Side-chain substitutions in a minibinder against TsaE

The target was TsaE from Bacteroidota, a protein involved in making the tRNA modification threonylcarbamoyladenosine. The site combined several strands with neighbouring loops and the C-terminal tail of the sequence shown.

Target sequence: MRFTFQNDHWCYEAVTLADLPTLAAHILDHTEHQVNLLEAPMGSGKTTLCNALLESWGSEDRGSSPTFALIEEHYGPKGRFYHLDAYRLTSEVEAYDVGLEEYLEDECPMWIEWGEKVRSLLPYTVGVVYLAVTSSGQRNVHFYPSLSTQKIAWNYE

Starting binder, 76 residues: QPSPSELELIQIQYKIAAQSEHLKTPEEIAAVREKILDEHGVPPEQQEELRAQVAPYEAYYLATPEEQERIERESQ

Folding the sequences together gives this model.
């Protein structure tokens, strides 16, 4: 893995599974906001990256995408870490009903997969991680520590 | 019109993949990809790069569940 900072973001090239602990630690060391989005197409390995972030945070629990609990709470030496996988949300009303606003007020770190599903509930400025698979089966990652949600082109509209 | 920025190219790649993930045929996937490339005014050279970048996702979406599991194992 090689990484550089350019154009107000981090670029991580040729990321392998062995690089994930270093990648996750570096991302967490450079977050600027409570809320960070994981943007990754289906089949790109974003759950694996989320587990690496959890492990770097120091949590002994591993994140999952449970059907019954949308927001996962994890605890380690650095405090609480929240993970939301919004893939199965049918509306933002559902996210509101599970108390997303209260978790945002808690000010503990929150990593959101499928942030488009909750876009009107997001803070004005967030971090964004873009994960992509390369033709060689490695990963390229772009981490924007501070991006206005108005600069995010959502996948649907 | 100016060429897409690096961020915009990343976001275009993701839009193509997201709008393709439930499609069932190569023809449907290609139609969505080409429409998105045209709508965003992507220059020809960058269009070829984006087609190459999304190809692994498109192949994954067209694969059977068994093939998807194999691809996931091999990408680890």
């Amino acid at each position: 893995m090689r990484f550089t900072f350019q154009n107000d973001h981090w670029c991580y090239e040729a990321v392998t599974l062995a690089d994930l602990p270093t990648l996750a630690a570096h991302i967490l060391d450079h977050t600027e906001h409570q809320v960070n989005l994981l943007e990754a197409p289906m089949g790109s390995g974003k759950t694996t990256l989320c587990n690496a972030l959890l492990e770097s945070w120091g949590s002994e629990d591993r994140g999952s995408s449970p059907t019954f609990a949308l927001i996962e709470e994890h605890y380690g030496p650095k405090g609480r870490f929240y993970h939301l996988d919004a893939y199965r949300l049918t509306s933002e009303v559902e996210a509101y009903d599970v108390g997303l606003e209260e978790y945002l007020e808690d000010e503990c770190p929150m990593w959101i997969e499928w942030g488009e599903k909750v876009r009107s509930l997001l803070p004005y400025t967030v971090g964004v991680v873009y994960l992509a698979v390369t033709s060689s089966g490695q990963r390229n990652v772009h981490f924007y520590p501070s991006l206005s949600t108005q600069k995010i082109a959502w996948n649907y509209e | 019109q100016p060429s897409p920025s690096e961020l915009e190219l990343i976001q275009i790649q993701y839009k193509i993949a997201a709008q393709s993930e439930h499609l069932k045929t190569p023809e449907e996937i290609a139609a969505v990809r080409e429409k998105i490339l045209d709508e965003h005014g992507v220059p020809p050279e960058q269009q070829e790069e984006l087609r190459a970048q999304v190809a692994p996702y498109e192949a994954y979406y067209l694969a059977t569940p068994e093939e998807q599991e194999r691809i996931e194992r091999e990408s680890q």

Initially, binder helix 1 lay across target Tyr130, Pro41 and the tail, while helix 3 met target Val133 and the loop from Pro41 to Ser44. Every structure and outcome here came from computational prediction, with nothing measured. Each round altered the incumbent, the best design so far. Substitutions name binder residues, and their contact partners belong to the target.

1. The first round combined p.Lys15Ala and p.Tyr57Phe. Binder Lys15 had touched target Asn155, while Tyr57 had rested against Pro41, Ser44 and Val133, hydrogen-bonding to the Val133 backbone. The pair scored below the starting design. Ala15 hardly reached Asn155, and Phe57 touched Ala132 and Val133 without that bond. Either loss could have been responsible.

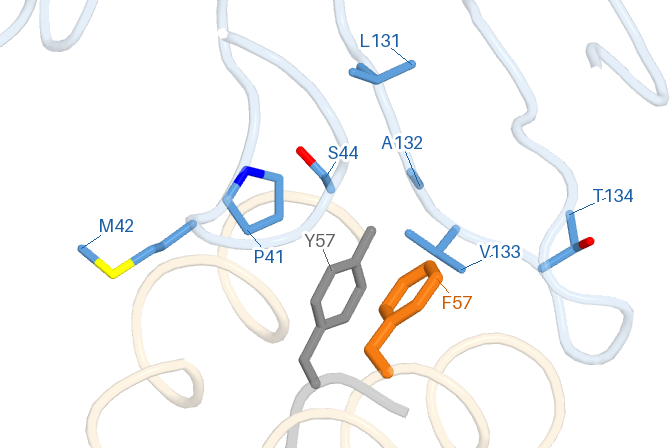
Binder p.Tyr57Phe near target Pro41, Ser44 and Val133, with the old side chain gray, the new one orange and target residues blue. Each close-up shows one of several predicted models, with close polar atoms joined by dashes; the description keeps to bonds found in a majority of the models.

2. The substitution p.Ser75Asn changed a loop residue that had grazed target Arg139. It scored about level with the incumbent and was not kept. Asn75 bonded to the backbone of target Gly43, a gain perhaps offset by contacts lost at binder Tyr14 and Tyr61.

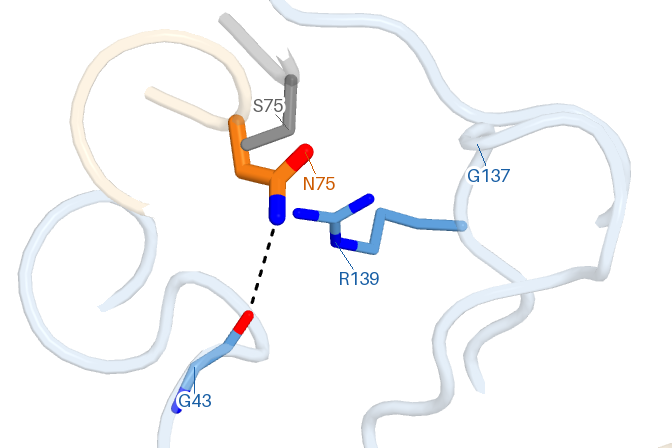
Binder p.Ser75Asn beside target Gly43 and Arg139.

3. In helix 1, p.Tyr14His replaced a ring that had touched target Glu39, Ala40, Pro41 and Tyr130 and hydrogen-bonded to the backbones of Glu39 and Leu131. The variant scored above the incumbent and replaced it. His14 kept both bonds and all the packing except that with Ala40. A smaller polar ring may have fitted more comfortably, though the contacts alone did not explain the gain.

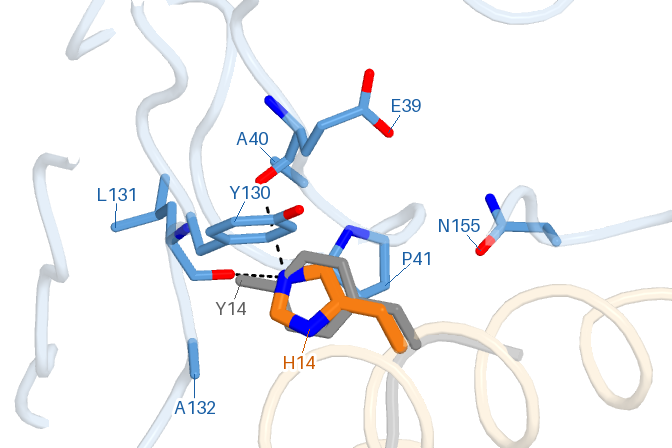
Binder p.Tyr14His among target Glu39, Pro41, Tyr130 and Leu131.

4. Binder Leu7 had nestled against target Tyr130, Tyr144 and Leu147. With p.Leu7Phe, the design scored below the incumbent. Phe7 kept those partners and added Lys151, but binder Gln11 exchanged its bond to the Lys151 backbone for one to Ala153. The bulkier ring may have disturbed its neighbour.

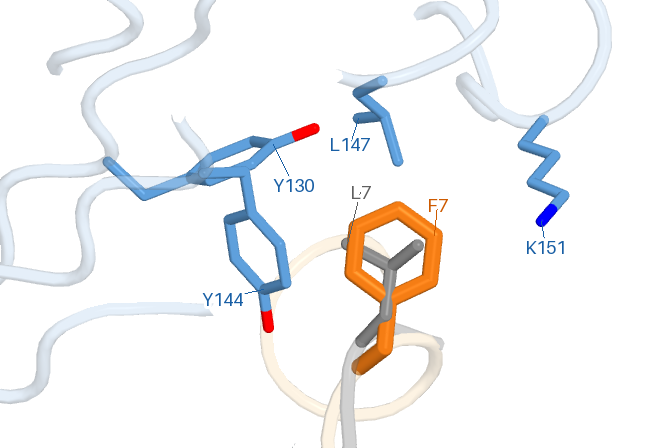
Binder p.Leu7Phe with target Tyr130, Tyr144, Leu147 and Lys151.

5. Next came p.Ile10Phe with p.Gln11Arg. Ile10 had touched target Tyr130 and His142; Gln11 had touched Ala153 and bonded to Tyr130 and the Lys151 backbone. Together they scored far below the incumbent. Phe10 retained both partners, whereas Arg11 kept the Lys151 bond but lost Tyr130. That loss or crowding by the new ring could have mattered.

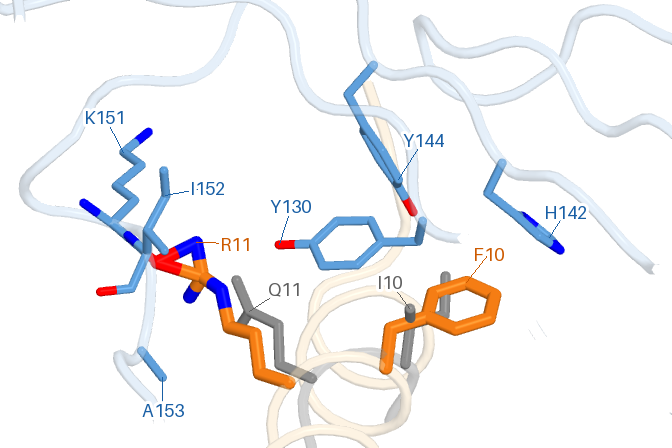
Binder p.Ile10Phe and p.Gln11Arg near target Tyr130, His142 and Lys151.

6. At the binder's C-terminus, p.Ser75Asn and p.Gln76Ile replaced residues that had only brushed target Leu17 and, for Ser75, Arg139. This design scored above the incumbent, and both substitutions were carried forward. Asn75 leaned on Arg139, and Ile76 settled against Val15, Leu20 and Arg139. Since Asn75 alone had made little difference in round 2, the likelier contributor was isoleucine covering a hydrophobic patch.

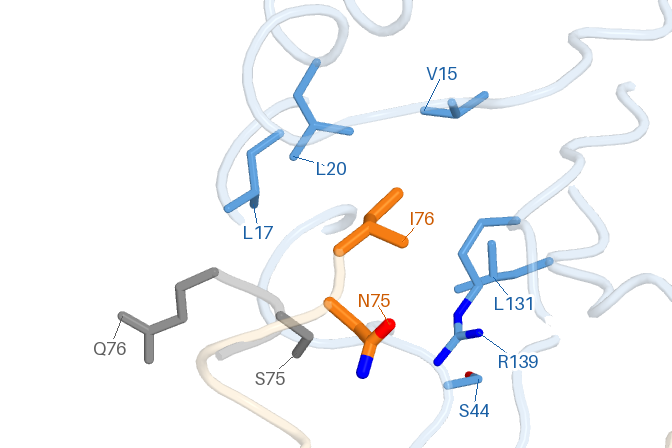
Binder p.Ser75Asn and p.Gln76Ile near target Val15, Leu20 and Arg139, with the old binder overlaid on the new pose.

7. This round paired p.Lys15Arg, at the contact with target Asn155, and p.Ile76Trp, at the contact with Val15, Leu20 and Arg139. The result roughly tied with the incumbent, which stayed. Arg15 bonded to the target's tail and Trp76 spread over a wider patch, but binder His14 lost its bond to Leu131. Gains in one place may have cancelled losses in another.

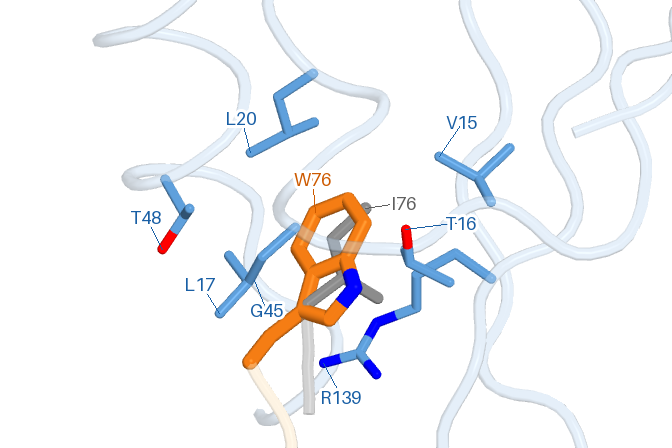
Binder p.Ile76Trp among target Val15, Leu17, Leu20, Thr48 and Arg139.

8. Binder Gln19 had lain against target Tyr156 and hydrogen-bonded to the Asn155 backbone. The p.Gln19Met variant scored below the incumbent. Met19 preserved the packing, but its side chain could not donate a hydrogen bond, which probably explained the drop.

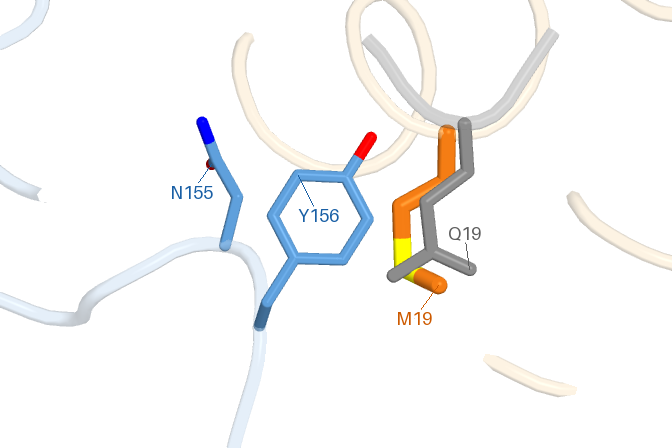
Binder p.Gln19Met beside target Asn155 and Tyr156.

9. The same glutamine, with its contacts to target Asn155 and Tyr156, was shortened by p.Gln19Asn. The design scored about even with the incumbent and was not adopted. Asn19 kept both interactions, suggesting that the amide mattered more than side-chain length.

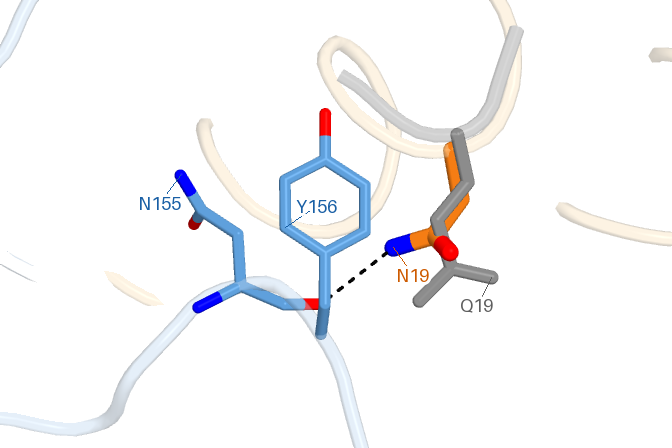
Binder p.Gln19Asn beside target Asn155 and Tyr156.

10. Before p.Glu6Thr and p.Ala17Trp, Glu6 had bonded to target His9 and Ala17 had touched Pro41. The combination scored far below the incumbent. Thr6 scarcely reached His9, and while Trp17 met Pro41 and Ala132, binder His14 lost its Pro41 contact. Both the missing bond and the bulky indole were plausible causes.

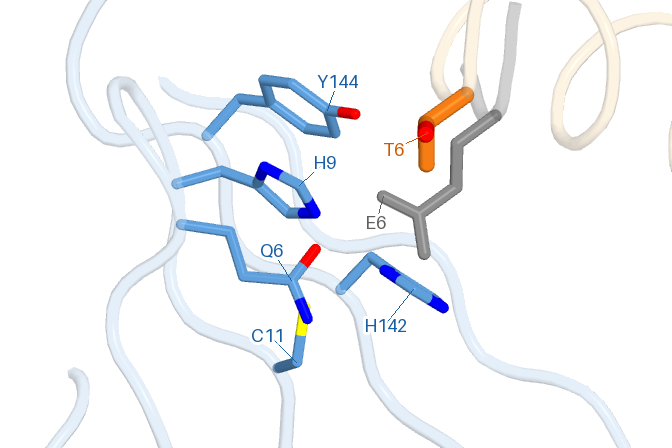
Binder p.Glu6Thr near target His9 and Tyr144.

11. The substitutions p.Gln13Phe and p.Ala52Gln altered residues with only glancing contacts, Gln13 to target Ala132 and Val133, and Ala52 to Ser135. They scored below the incumbent. Phe13 pressed against Pro41 and Ala132, and Gln52 found no lasting partner. Binder His14 and Tyr61 each lost a bond to the target backbone, which may have outweighed the added packing.

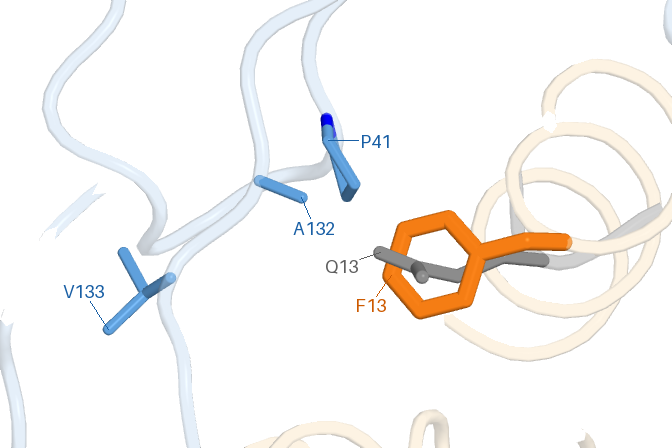
Binder p.Gln13Phe with target Pro41, Ala132 and Val133.

12. Binder Glu21 had rested on target Met42. After p.Glu21Asn, the design scored much like the incumbent, which was retained. Asn21 also touched Met42, so the negative charge appeared dispensable.

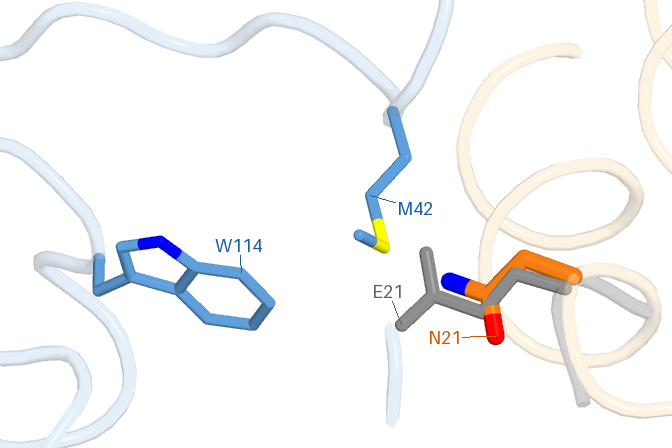
Binder p.Glu21Asn near target Met42 and Trp114.

13. Here p.Lys15Ala was joined by p.Glu49His. Lys15 had lain against target Asn155, and Glu49 had skimmed Ser135. The variant scored far below the incumbent. Ala15 made little contact, His49 made none consistently, and binder Ala18 and Gln19 lost some packing with the target's tail. As in round 1, removing the long lysine may have loosened that region, but neither round tested it alone.

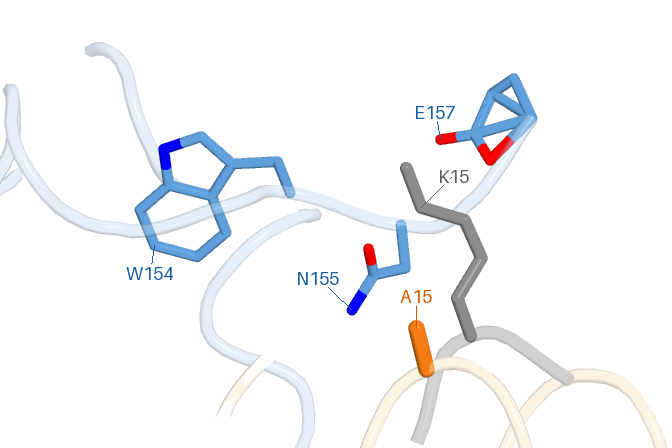
Binder p.Lys15Ala beside target Trp154, Asn155 and Glu157.

14. In helix 3, p.Tyr57Leu replaced a ring that by then touched target Pro41 and Val133 without its original hydrogen bond. Scoring above the incumbent, this design took its place. Leu57 kept both partners and added Ser44, while binder Gln13 gained packing with Val133. A compact, branched side chain probably suited the space between loop and strand.

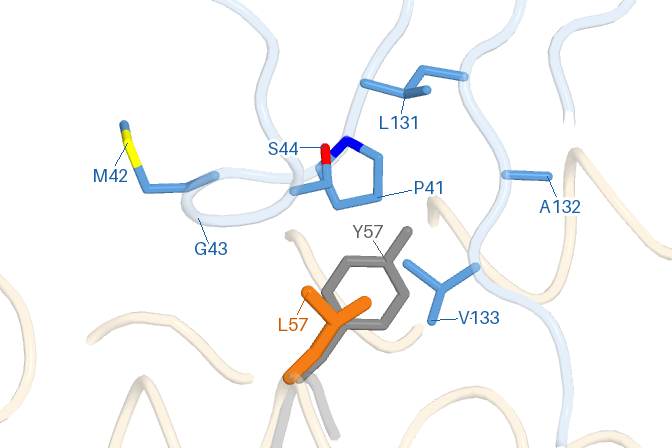
Binder p.Tyr57Leu among target Pro41, Ser44 and Val133.

15. The next pair was p.Ala18Leu and p.Ile76Pro. Ala18 had touched target Asn155 and Tyr156, bonding to the latter through its own backbone; Ile76 had covered Val15, Leu17, Leu20 and Arg139. The design scored far below the incumbent. Leu18 reached Pro41 and Trp114 but lost Tyr156, and Pro76 retained only Leu17. Disruption at either site could have contributed.

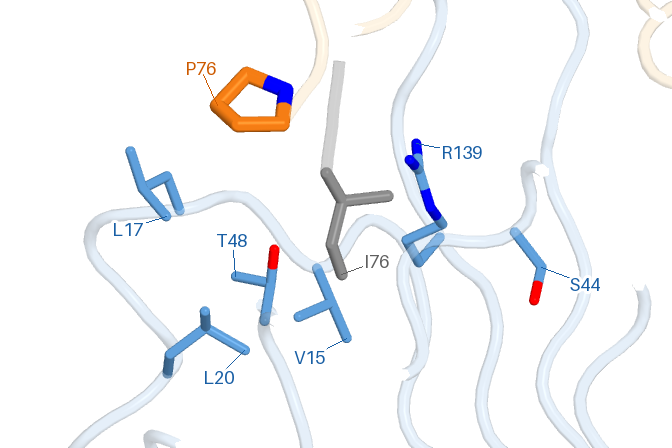
Binder p.Ile76Pro near target Val15, Leu17, Leu20 and Arg139.

16. With p.Ala17Ile and p.Ile76Gln, the changes fell on the alanine touching target Pro41 and the isoleucine covering the patch around target Leu20. The result scored below the incumbent. Ile17 still met Pro41, but Gln76 merely grazed Leu17. Uncovering the patch was a likely cost, consistent with round 6, although Ile17 could have shared the blame.

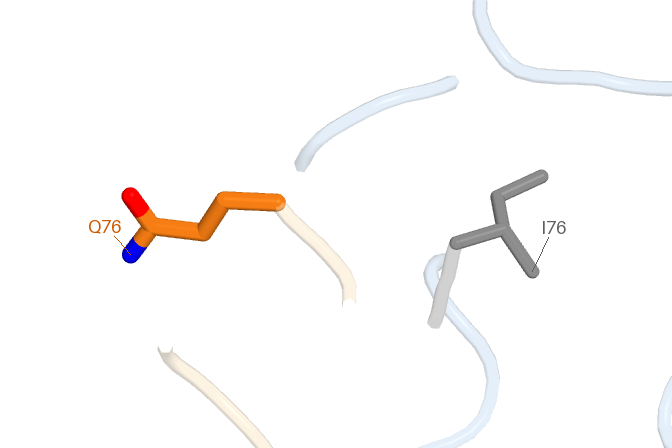
Binder p.Ile76Gln, with the old binder overlaid on the new pose and no target residue near enough to draw.

17. Binder Ala18, which touched target Asn155 and Tyr156, was changed alone by p.Ala18Pro. This scored far below the incumbent. Pro18 kept the Asn155 contact and the backbone bond to Tyr156, but no longer packed against that tyrosine. Proline lacks the backbone amide hydrogen that helices use, so strain in helix 1 may have added to the penalty.

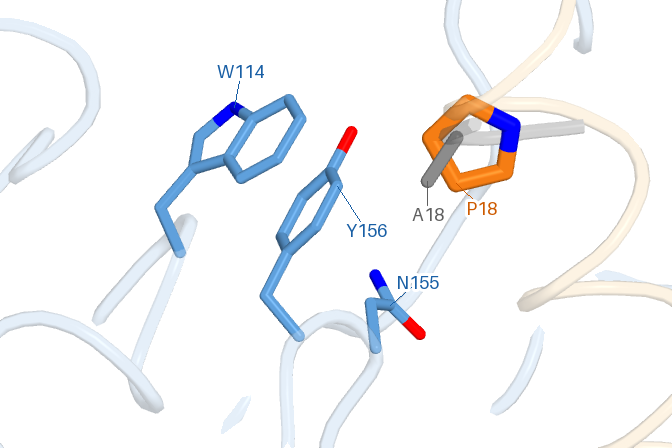
Binder p.Ala18Pro with target Trp114, Asn155 and Tyr156.

18. Binder Ile10 had sat against target Tyr130, Ala132 and His142. Carrying p.Ile10Arg, the design scored far below the incumbent. Arg10 formed hydrogen bonds to His142 and Tyr144 but lost Ala132, and binder Glu6 lost its bond to His9. The new bonds apparently did not repay the cost of placing a long, charged side chain on a largely nonpolar surface.

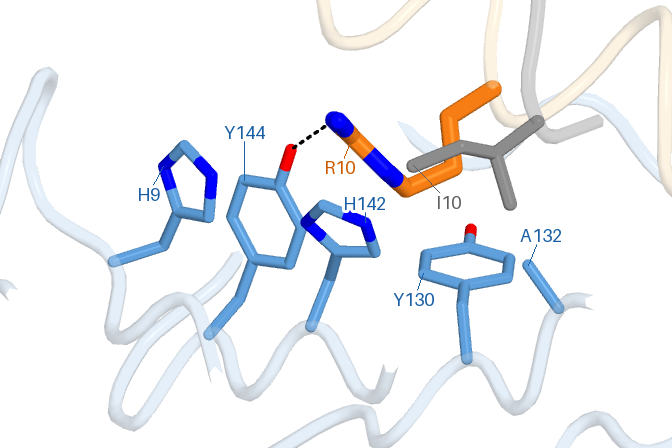
Binder p.Ile10Arg among target Tyr130, Ala132, His142 and Tyr144.

19. The substitution p.Leu57Lys replaced the leucine lying against target Pro41, Ser44 and Val133. It scored far below the incumbent. Lys57 hydrogen-bonded to Ser44 and the Gly43 backbone but gave up all of leucine's packing, suggesting that nonpolar fit mattered more here than polar bonds.

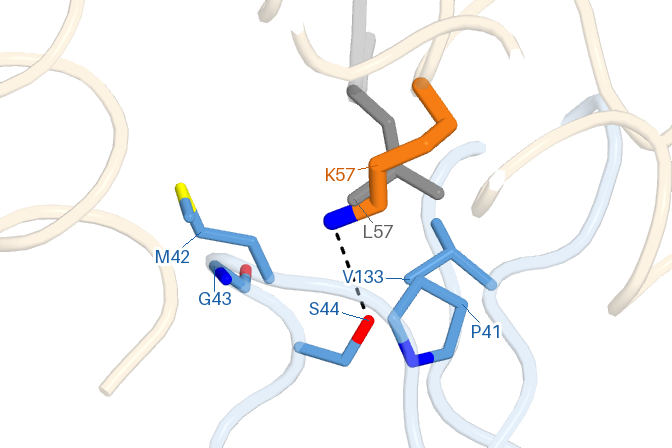
Binder p.Leu57Lys near target Pro41, Gly43, Ser44 and Val133.

The best design emerged in round 14 and carried p.Tyr14His, p.Tyr57Leu, p.Ser75Asn and p.Gln76Ile. It scored far above the starting design, and its interface was predicted with confidence.

Final binder: QPSPSELELIQIQHKIAAQSEHLKTPEEIAAVREKILDEHGVPPEQQEELRAQVAPLEAYYLATPEEQERIERENI

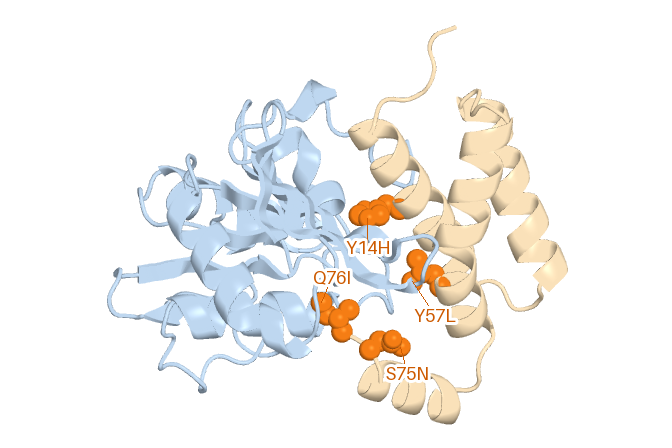
The final complex, with the target pale blue, the binder pale orange and side chains that differ from the start as orange spheres.

Along binder helix 1, the predictions favored aliphatic Leu7 and Ile10 against the surface around target Tyr130, with Gln11 bonding to that tyrosine and His14 to the Leu131 backbone. Facing the target's tail, they favored alanine at binder position 18, an amide at 19 and possibly a long side chain at 15. Elsewhere they preferred binder Leu57 between target Pro41 and Val133, and a sizeable hydrophobic residue at binder position 76 over target Val15 and Leu20. They disfavored positive charge at binder positions 10 and 57, proline at 18 and phenylalanine at 7, and, on the weaker evidence of paired substitutions, added bulk at 13 and 17. Extra hydrogen bonds did not improve predicted binding where they came with a charge in place of hydrophobic packing.